The starting design is a 90-residue minibinder that lays a strand alongside a strand of its target, the ribonuclease P protein component from Actinomycetaceae. Its three helices rest mainly against a helix near the target's C-terminus.

Target sequence: MLRAENRLTRQEGFATTLRKGSKSGNNVLVVSVLPVSDDRPTRAGIIVGKRQVPRSSARNRIKRRLRPLVQSRLSPLPRGSTVVVRALGGADNVSSEELGRNLDRLLALALKKSRRPRAVEAPVNHE

Starting binder sequence: QEEEEEEGEYEIEFFEVEQKPFKSALERSQYKIAYNLLLSEGIEANNPEEIEKLIAEFFKLFEEVEDDEELEKFLEEFKKKRKEEEEEDQ

In silico complex, binder last:
């Protein structure tokens, strides 16, 4: 896939998703989704703040637990979508099963919000 | 720790999600994600016809849900109603 140019493109896509994507969150996770239908592969990013999770081992554990959960849950999205999952302070305090349930709920909510962004009702959406 | 270049304020891990090379309609994606959500909550269906009914009922009510707290409450109510109907159908 995209190795060398991937770094710049990945960061730009995730920054756009954080700014323009539909967002849903709680004390455990914040999920941002920008569902786009095009030819690029769907991308995901996991963000773990050092302030919220100071220990490196805990951040690695959270990322390791979240990665398969995200991978198994985002395949239904349209190709070209971008998803950012931010782990908050509560993420290391819940089981992987509960983490998955949080992801499922927040993803459903974020995707619902993206179906028709009310701020732009304009035809510019083009679907 | 695969790609830690800097210590900044947070760590970011990027990856691509494996998908079939097919463009899905947003509604189809929402359908599949709703089904996964129901399964993760332990809500199951006895047959394919019931699955379609469950998803339709879920989406009709889900339209009114605005945040995670409302969704959790809605899911608990949905599970209780589902369980009551299951007992009646026996």
């Amino acid at each position: 896939m995209l190795r060398a140019e991937n770094r710049l493109t990945r960061q730009e896509g995730f920054a756009t998703t954080l700014r323009k994507g539909s967002k849903s969150g709680n004390n455990v996770l914040v999920v941002s989704v920008l569902p786009v239908s095009d030819d690029r592969p769907t991308r995901a990013g996991i963000i773990v703040g050092k302030r919220q999770v100071p220990r490196s081992s805990a951040r690695n554990r959270i990322k390791r637990r979240l990665r398969p959960l995200v991978q198994s849950r985002l395949s239904p999205l349209p190709r070209g979508s971008t998803v950012v999952v931010r782990a908050l302070g509560g993420a290391d305090n819940v089981s992987s099963e509960e983490l998955g349930r949080n992801l499922d709920r927040l993803l459903a909510l974020a995707l619902k919000k993206s179906r028709r962004p009310r701020a732009v009702e304009a035809p510019v959406n083009h679907e | 720790q695969e790609e830690e270049e800097e210590e900044g304020e947070y760590e970011i891990e990027f990856f691509e999600v494996e998908q079939k090379p097919f463009k899905s309609a947003l509604e189809r994606s929402q359908y599949k994600i709703a089904y996964n959500l129901l399964l993760s909550e332990g809500i199951e269906a006895n047959n394919p016809e019931e699955i379609e009914k469950l998803i339709a009922e879920f989406f009709k009510l889900f339209e009114e849900v605005e945040d995670d707290e409302e969704l959790e409450k809605f899911l608990e109510e949905f599970k209780k109603k589902r369980k009551e109907e299951e007992e009646e159908d026996q």

Binder residues 9 to 17 pair with the target through backbone hydrogen bonds. The binder's helices cover target leucines, while its acidic side chains meet target arginines and lysines. All structures and outcomes described here are computed predictions, plausible but not tested by experiment.

## Variant 1

Q: Binder Ser29 hydrogen-bonds to the backbone of target Pro76, binder Ile33 covers a hydrophobic patch, and binder Glu63 forms a salt bridge with target Arg115. What do S29T, I33V and E63D do?

A: They are predicted to be neutral, and the starting design stays. Threonine adds packing on target Pro76 and Pro78, valine loses Pro76 and Leu77, and the shorter aspartate gives up the salt bridge. Gains and losses may cancel.

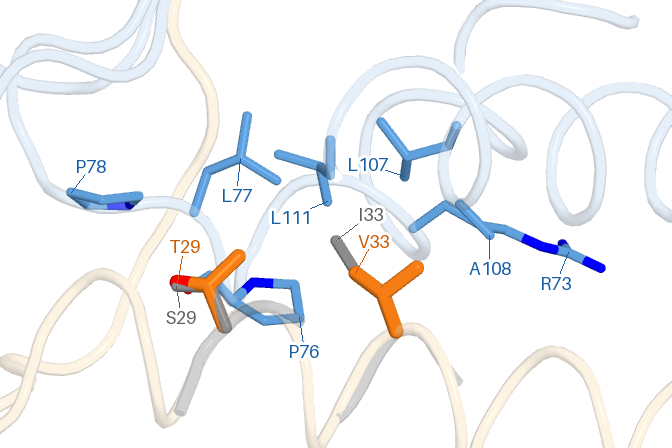
I33V and S29T near target Pro76, Leu77 and Leu107, with old side chains gray, new ones orange and target residues blue. Dashes in these pictures mark polar contacts in a single prediction; only those that persist from model to model count as bonds in the text.

## Variant 2

Q: Binder Leu37 lies against target Asp104 and Arg105, and binder Ser40 hydrogen-bonds to that aspartate. How do L37Y and S40K fare?

A: The variant comes out behind in the prediction and is dropped. It has no reliable placement on the target, perhaps because the larger side chains crowd the target helix.

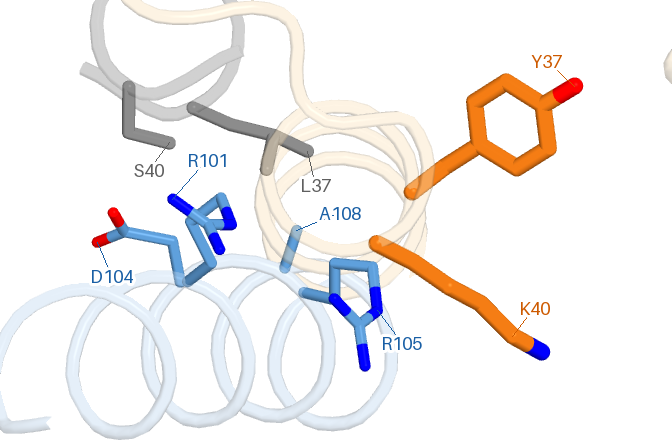
L37Y and S40K beside target Asp104 and Arg105.

## Variant 3

Q: Binder Asp68 and Glu72 both form salt bridges with target Arg105, and the aspartate hydrogen-bonds to target Asn26. What follows from D68S and E72K?

A: This is a poorer predicted binder and is set aside. Its position is uncertain, but removing both acids and placing a lysine near arginine plausibly turns attraction into repulsion.

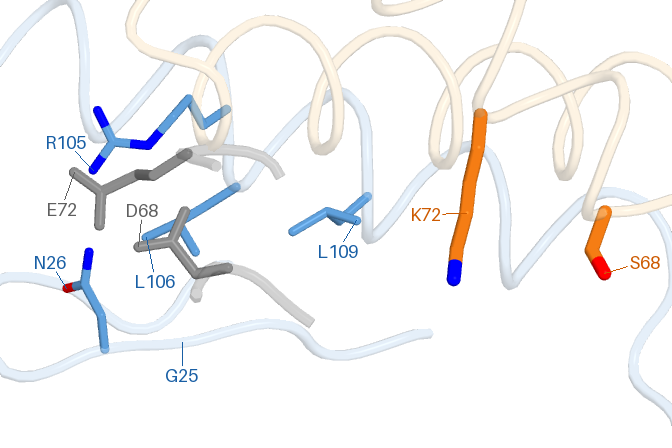
D68S and E72K near target Asn26 and Arg105.

## Variant 4

Q: Binder Leu26, Gln30 and Glu63 all contact target Arg115, and the first two also touch target Leu111. What happens with L26I, Q30R and E63K?

A: The swaps are predicted to be harmful and are not kept. No dependable arrangement emerges, possibly because the target arginine repels the new positive charges.

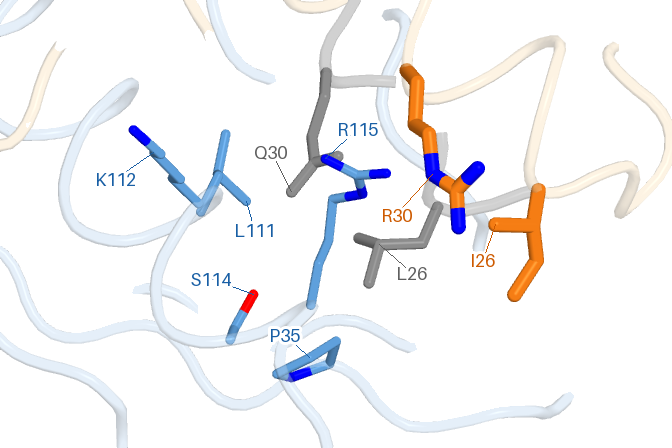
Q30R and L26I near target Pro35, Leu111 and Arg115.

## Variant 5

Q: Binder Ser29 hydrogen-bonds to the backbone of target Pro76, and binder Gln30 to target Arg115 and the Leu111 backbone. What about S29L and Q30Y?

A: The pair is predicted to be harmless, though it is not adopted. Leucine only grazes target Leu111, and tyrosine target Lys112, so the lost hydrogen bonds appear dispensable.

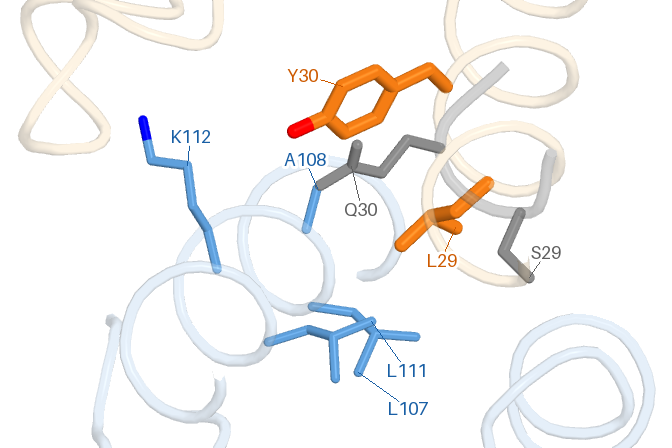
S29L and Q30Y near target Leu111 and Lys112.

## Variant 6

Q: Glu4 and Glu5, in the binder's N-terminal loop, make no lasting contact with the target. What is the effect of E4M and E5V?

A: The variant comes out far ahead in the prediction and becomes the best design so far. Neither new side chain settles on the target, although binder Gly8 gains a backbone hydrogen bond to target Lys50. The contacts do not explain so large a gain.

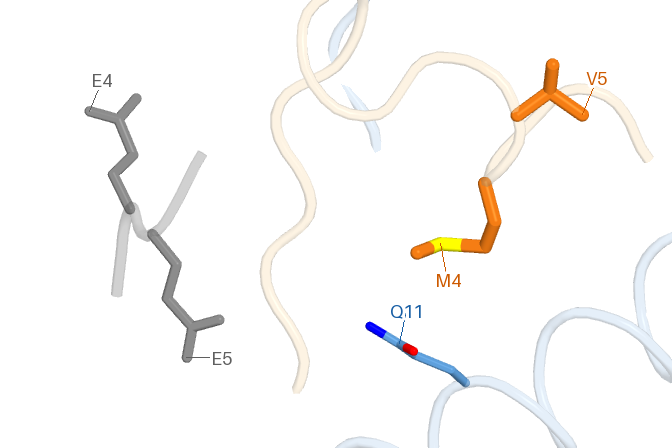
E4M and E5V with target Gln11.

## Variant 7

Q: On the binder's strand, Glu11 pairs with the backbone of target Val48 and forms salt bridges with target Arg59 and Lys63. Binder loop residues Val65 and Glu66 meet target Lys112 and, faintly, Lys113. How do E11Y, V65N and E66Q fare?

A: They are predicted to be strongly deleterious and are discarded. The binder cannot be placed with confidence. One likely cause is that uncharged tyrosine cannot replace the salt bridges.

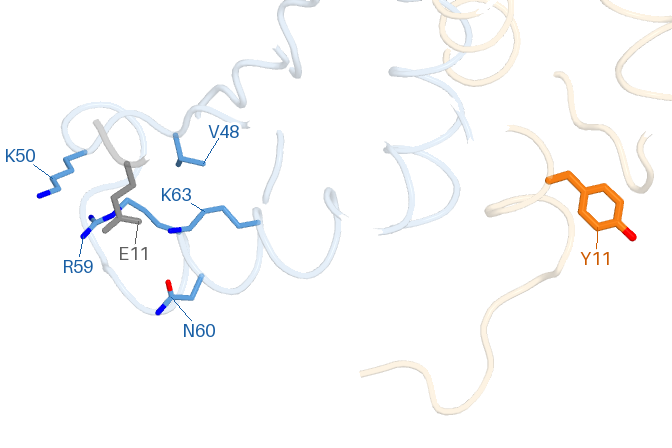
E11Y near target Val48, Arg59 and Lys63.

## Variant 8

Q: In the binder's first helix, Gln30 touches target Leu111 and Arg115, while binder Leu37 touches target Asp104 and Arg105. What do Q30M and L37R do?

A: They yield a much poorer predicted binder, which is dropped. The new contacts are unresolved, but an arginine at binder position 37 may be repelled by target Arg101 and Arg105.

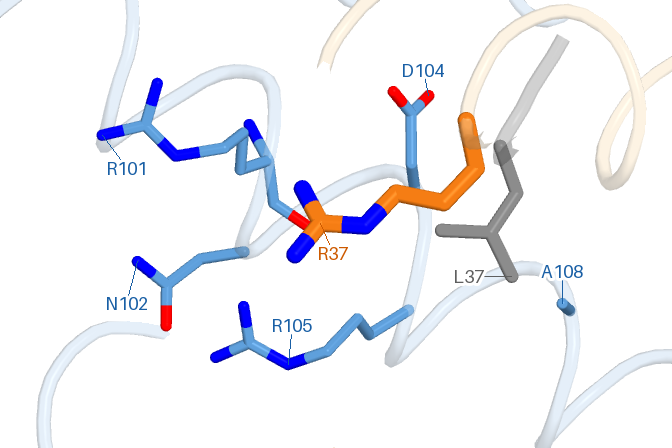
L37R among target Arg101, Asp104 and Arg105.

## Variant 9

Q: Binder Lys20, in a loop, brushes target Arg79, and binder Glu63, in the second helix, now has only a backbone hydrogen bond to target Lys112. What comes of K20D and E63I?

A: The swaps are predicted to stabilize the complex, and both are carried forward. Those contacts persist, while target Lys50 trades its bond with binder Gly8 for a salt bridge with binder Glu6. Aspartate may suit the nearby arginine better than lysine does, but neither swap is tested alone.

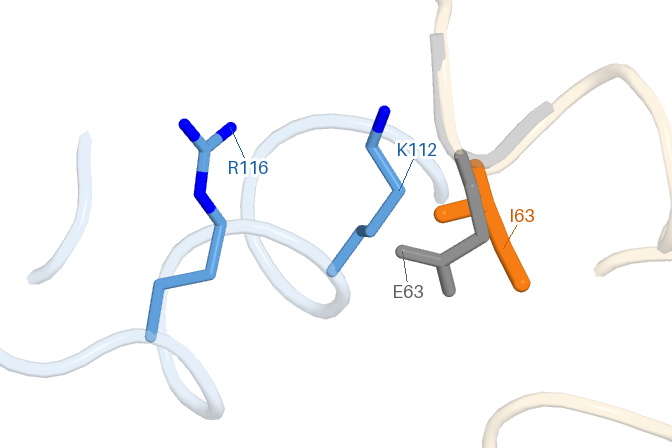
E63I near target Lys112 and Arg116.

## Variant 10

Q: Binder Ser24 skims target Ser37, Pro76 and Pro78. Binder Ser40 bonds to target Asp104, and binder Asp68 to target Asn26 and Arg105. What happens with S24F, S40Y and D68Y?

A: The variant falls far behind in the prediction and is not kept. It finds no clear seat on the target, probably because bulky rings fit poorly where small polar groups made bonds.

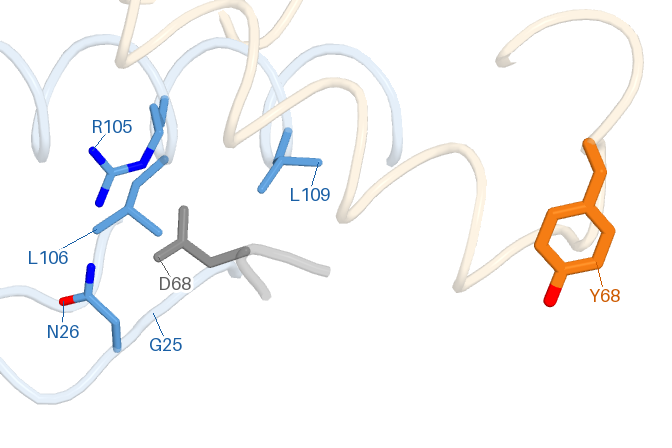
D68Y beside target Asn26, Arg105 and Leu106.

## Variant 11

Q: Binder Glu11 reaches target Lys50, Arg59 and Lys63. Just past the strand, binder Gln19 hydrogen-bonds to target Thr42, Ser75 and Leu77. How do E11D and Q19P fare?

A: They are predicted to destabilize the complex greatly and are rejected. Aspartate keeps the strand pairing and salt bridges, though not the packing on target Lys50. Proline loses all of the glutamine's hydrogen bonds, making it the likelier cause.

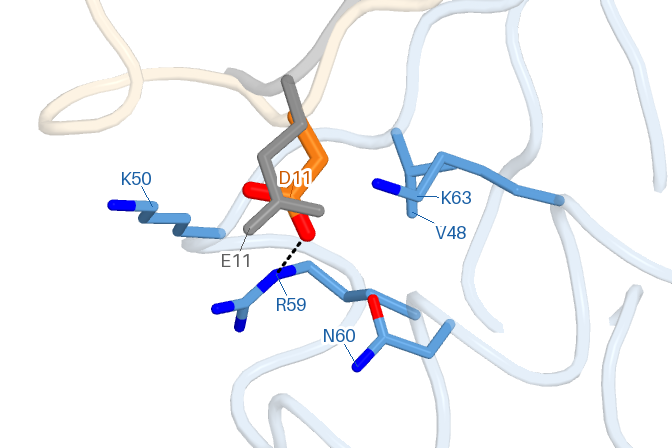
E11D near target Lys50, Arg59 and Lys63.

## Variant 12

Q: Binder Ile63 makes a backbone hydrogen bond to target Lys112, and binder Asp68 sits among target Asn26, Arg105 and Leu106. What follows from I63L and D68Y?

A: The pair is predicted to be very harmful and is dropped. No trustworthy contacts emerge. Since leucine can offer the same backbone bond, suspicion falls mainly on losing the aspartate.

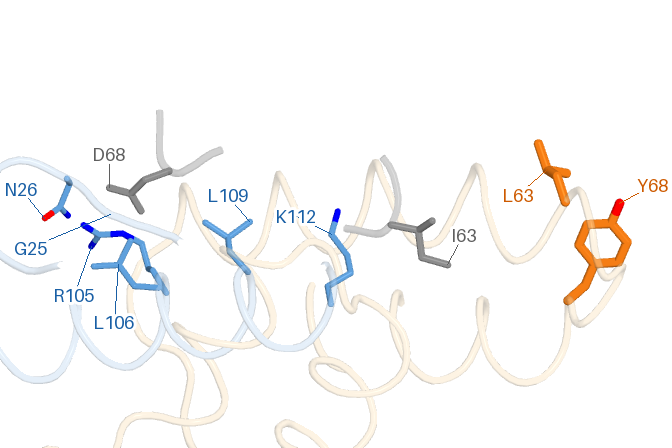
D68Y and I63L with target Asn26, Arg105 and Lys112.

## Variant 13

Q: Binder Gln19 and Ser29 hydrogen-bond to the target backbone around Pro76, and binder Leu37 rests on target Asp104 and Arg105. What about Q19P, S29I and L37A?

A: The result is a far poorer predicted binder, so the best design so far stands. Its placement is unresolved. Proline cannot supply glutamine's hydrogen bonds and alanine offers less packing surface, either of which could contribute.

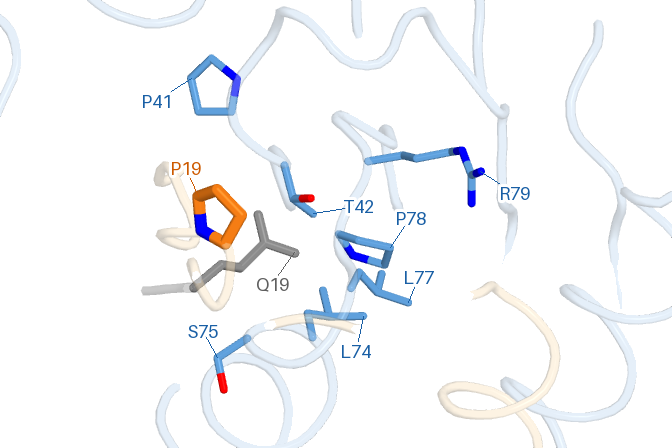
Q19P near target Thr42, Ser75 and Leu77.

## Variant 14

Q: Binder loop residues Glu3 and Glu66 form salt bridges with target Arg10 and Arg116, respectively. What do E3R and E66L do?

A: They come out well behind in the prediction and are discarded. The binder's position is uncertain. Neither replacement can form a salt bridge with arginine, which suggests that these outlying charges may matter.

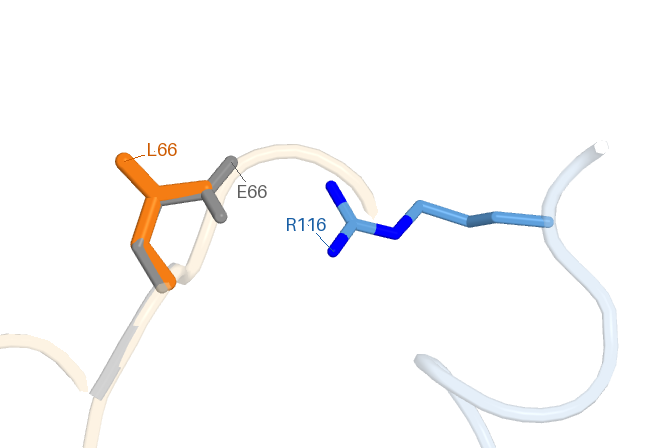
E66L beside target Arg116.

## Variant 15

Q: Binder Lys23, in a loop, lightly contacts target Ser37 and Asp39, while binder Gln30 touches target Leu111 and hydrogen-bonds to target Arg115. What is the effect of K23P and Q30M?

A: The change is predicted to be neutral and is not carried forward. Proline grazes target Arg79, and methionine lies against target Leu111, Lys112 and Arg115, perhaps offsetting the lost bond. This tolerance points to L37R as the likelier problem in variant 8.

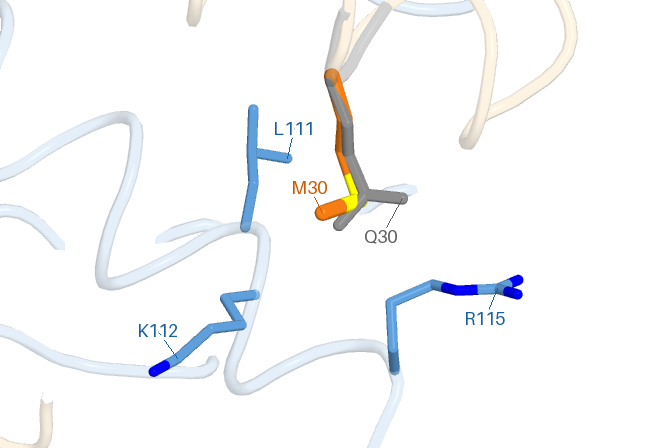
Q30M near target Leu111, Lys112 and Arg115.

## Variant 16

Q: Binder Glu13 and Phe15 both pair with the target strand. The glutamate forms a salt bridge with target Arg67, and the ring nestles among target Ala44, Ile46, Arg67, Val70 and Gln71. How do E13Q and F15L fare?

A: They are predicted to be deleterious and are not kept. The binder shifts, neither new residue holds a steady contact, and binder Glu9 loses its backbone bond to target Lys50. The charge, the ring or both probably keep the strand in place.

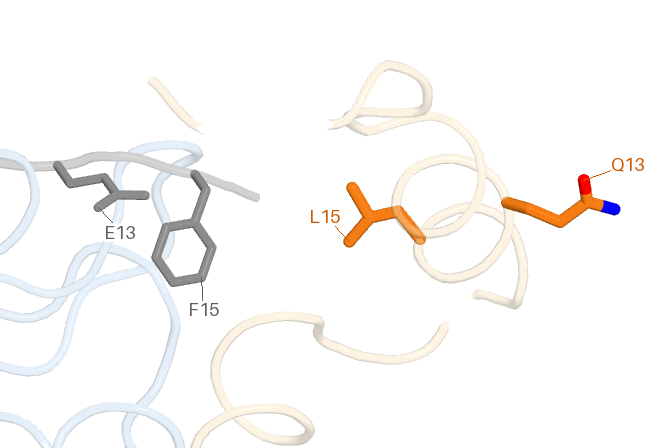
The binder swaps F15L and E13Q.

## Variant 17

Q: Binder Glu2 has no stable target contact. In the first helix, binder Leu26 touches target Pro35, Pro78, Leu111 and Arg115, and binder Glu41 forms a salt bridge with target Arg105. What comes of E2L, L26F and E41H?

A: Together they are predicted to be beneficial, and all are kept. Leucine brushes target Arg7 and Arg10, and phenylalanine covers target Pro35, Leu111 and Arg115. Histidine lies against target Arg101 and Arg105, hydrogen-bonding to the latter. Added packing may outweigh the lost salt bridge, but no single swap can be credited.

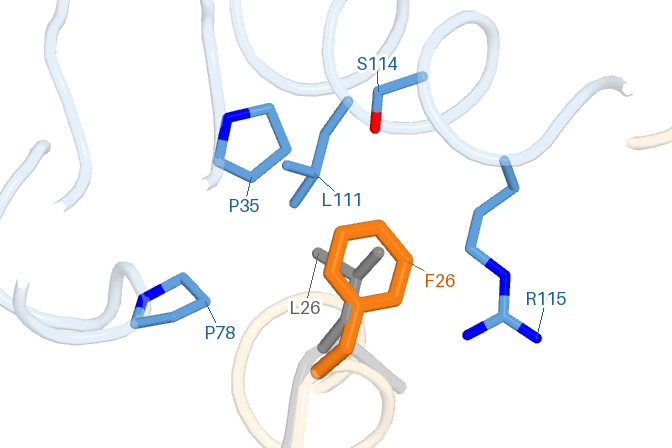
L26F near target Pro35, Leu111 and Arg115.

## What the target wants

Variant 17 is the best design overall and a far better predicted binder than the start. It carries E2L, E4M, E5V, K20D, L26F, E41H and E63I.

Final binder sequence: QLEMVEEGEYEIEFFEVEQDPFKSAFERSQYKIAYNLLLSHGIEANNPEEIEKLIAEFFKLFIEVEDDEELEKFLEEFKKKRKEEEEEDQ

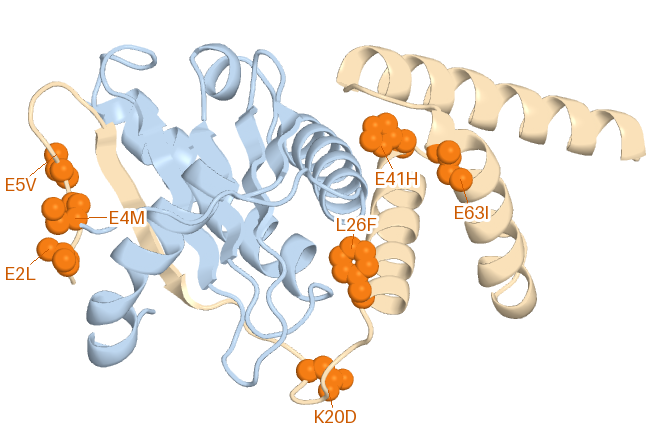
The final complex, with the target pale blue, the binder pale orange and side chains that differ from the start as orange spheres.

The predictions favor a binder strand paired with the target backbone from Thr42 to Lys50. Along it, they favor acids at binder positions 11 and 13 facing target Arg59, Lys63 and Arg67, and a phenylalanine at 15 against target Ile46 and Val70. Just beyond, a glutamine at binder position 19 ties target Thr42, Ser75 and Leu77 together.

On the helices, the favored design puts hydrophobic side chains at binder positions 26, 33, 37, 62 and 71 against the target helix from Asp104 to Arg115. It surrounds target Arg105 with binder Asp68, Glu72 and His41, and keeps a small polar residue at binder position 40. Binder positions 29 and 30 tolerate several uncharged replacements, and the N-terminal loop fares well with hydrophobic residues at 2, 4 and 5.

The predictions disfavor new positive charges near the target's arginines, removal of the acids at binder positions 11, 13, 68 and 72, large rings at 37, 40 and 68, and proline at 19. Because every variant combines swaps, each preference at a single position remains an inference.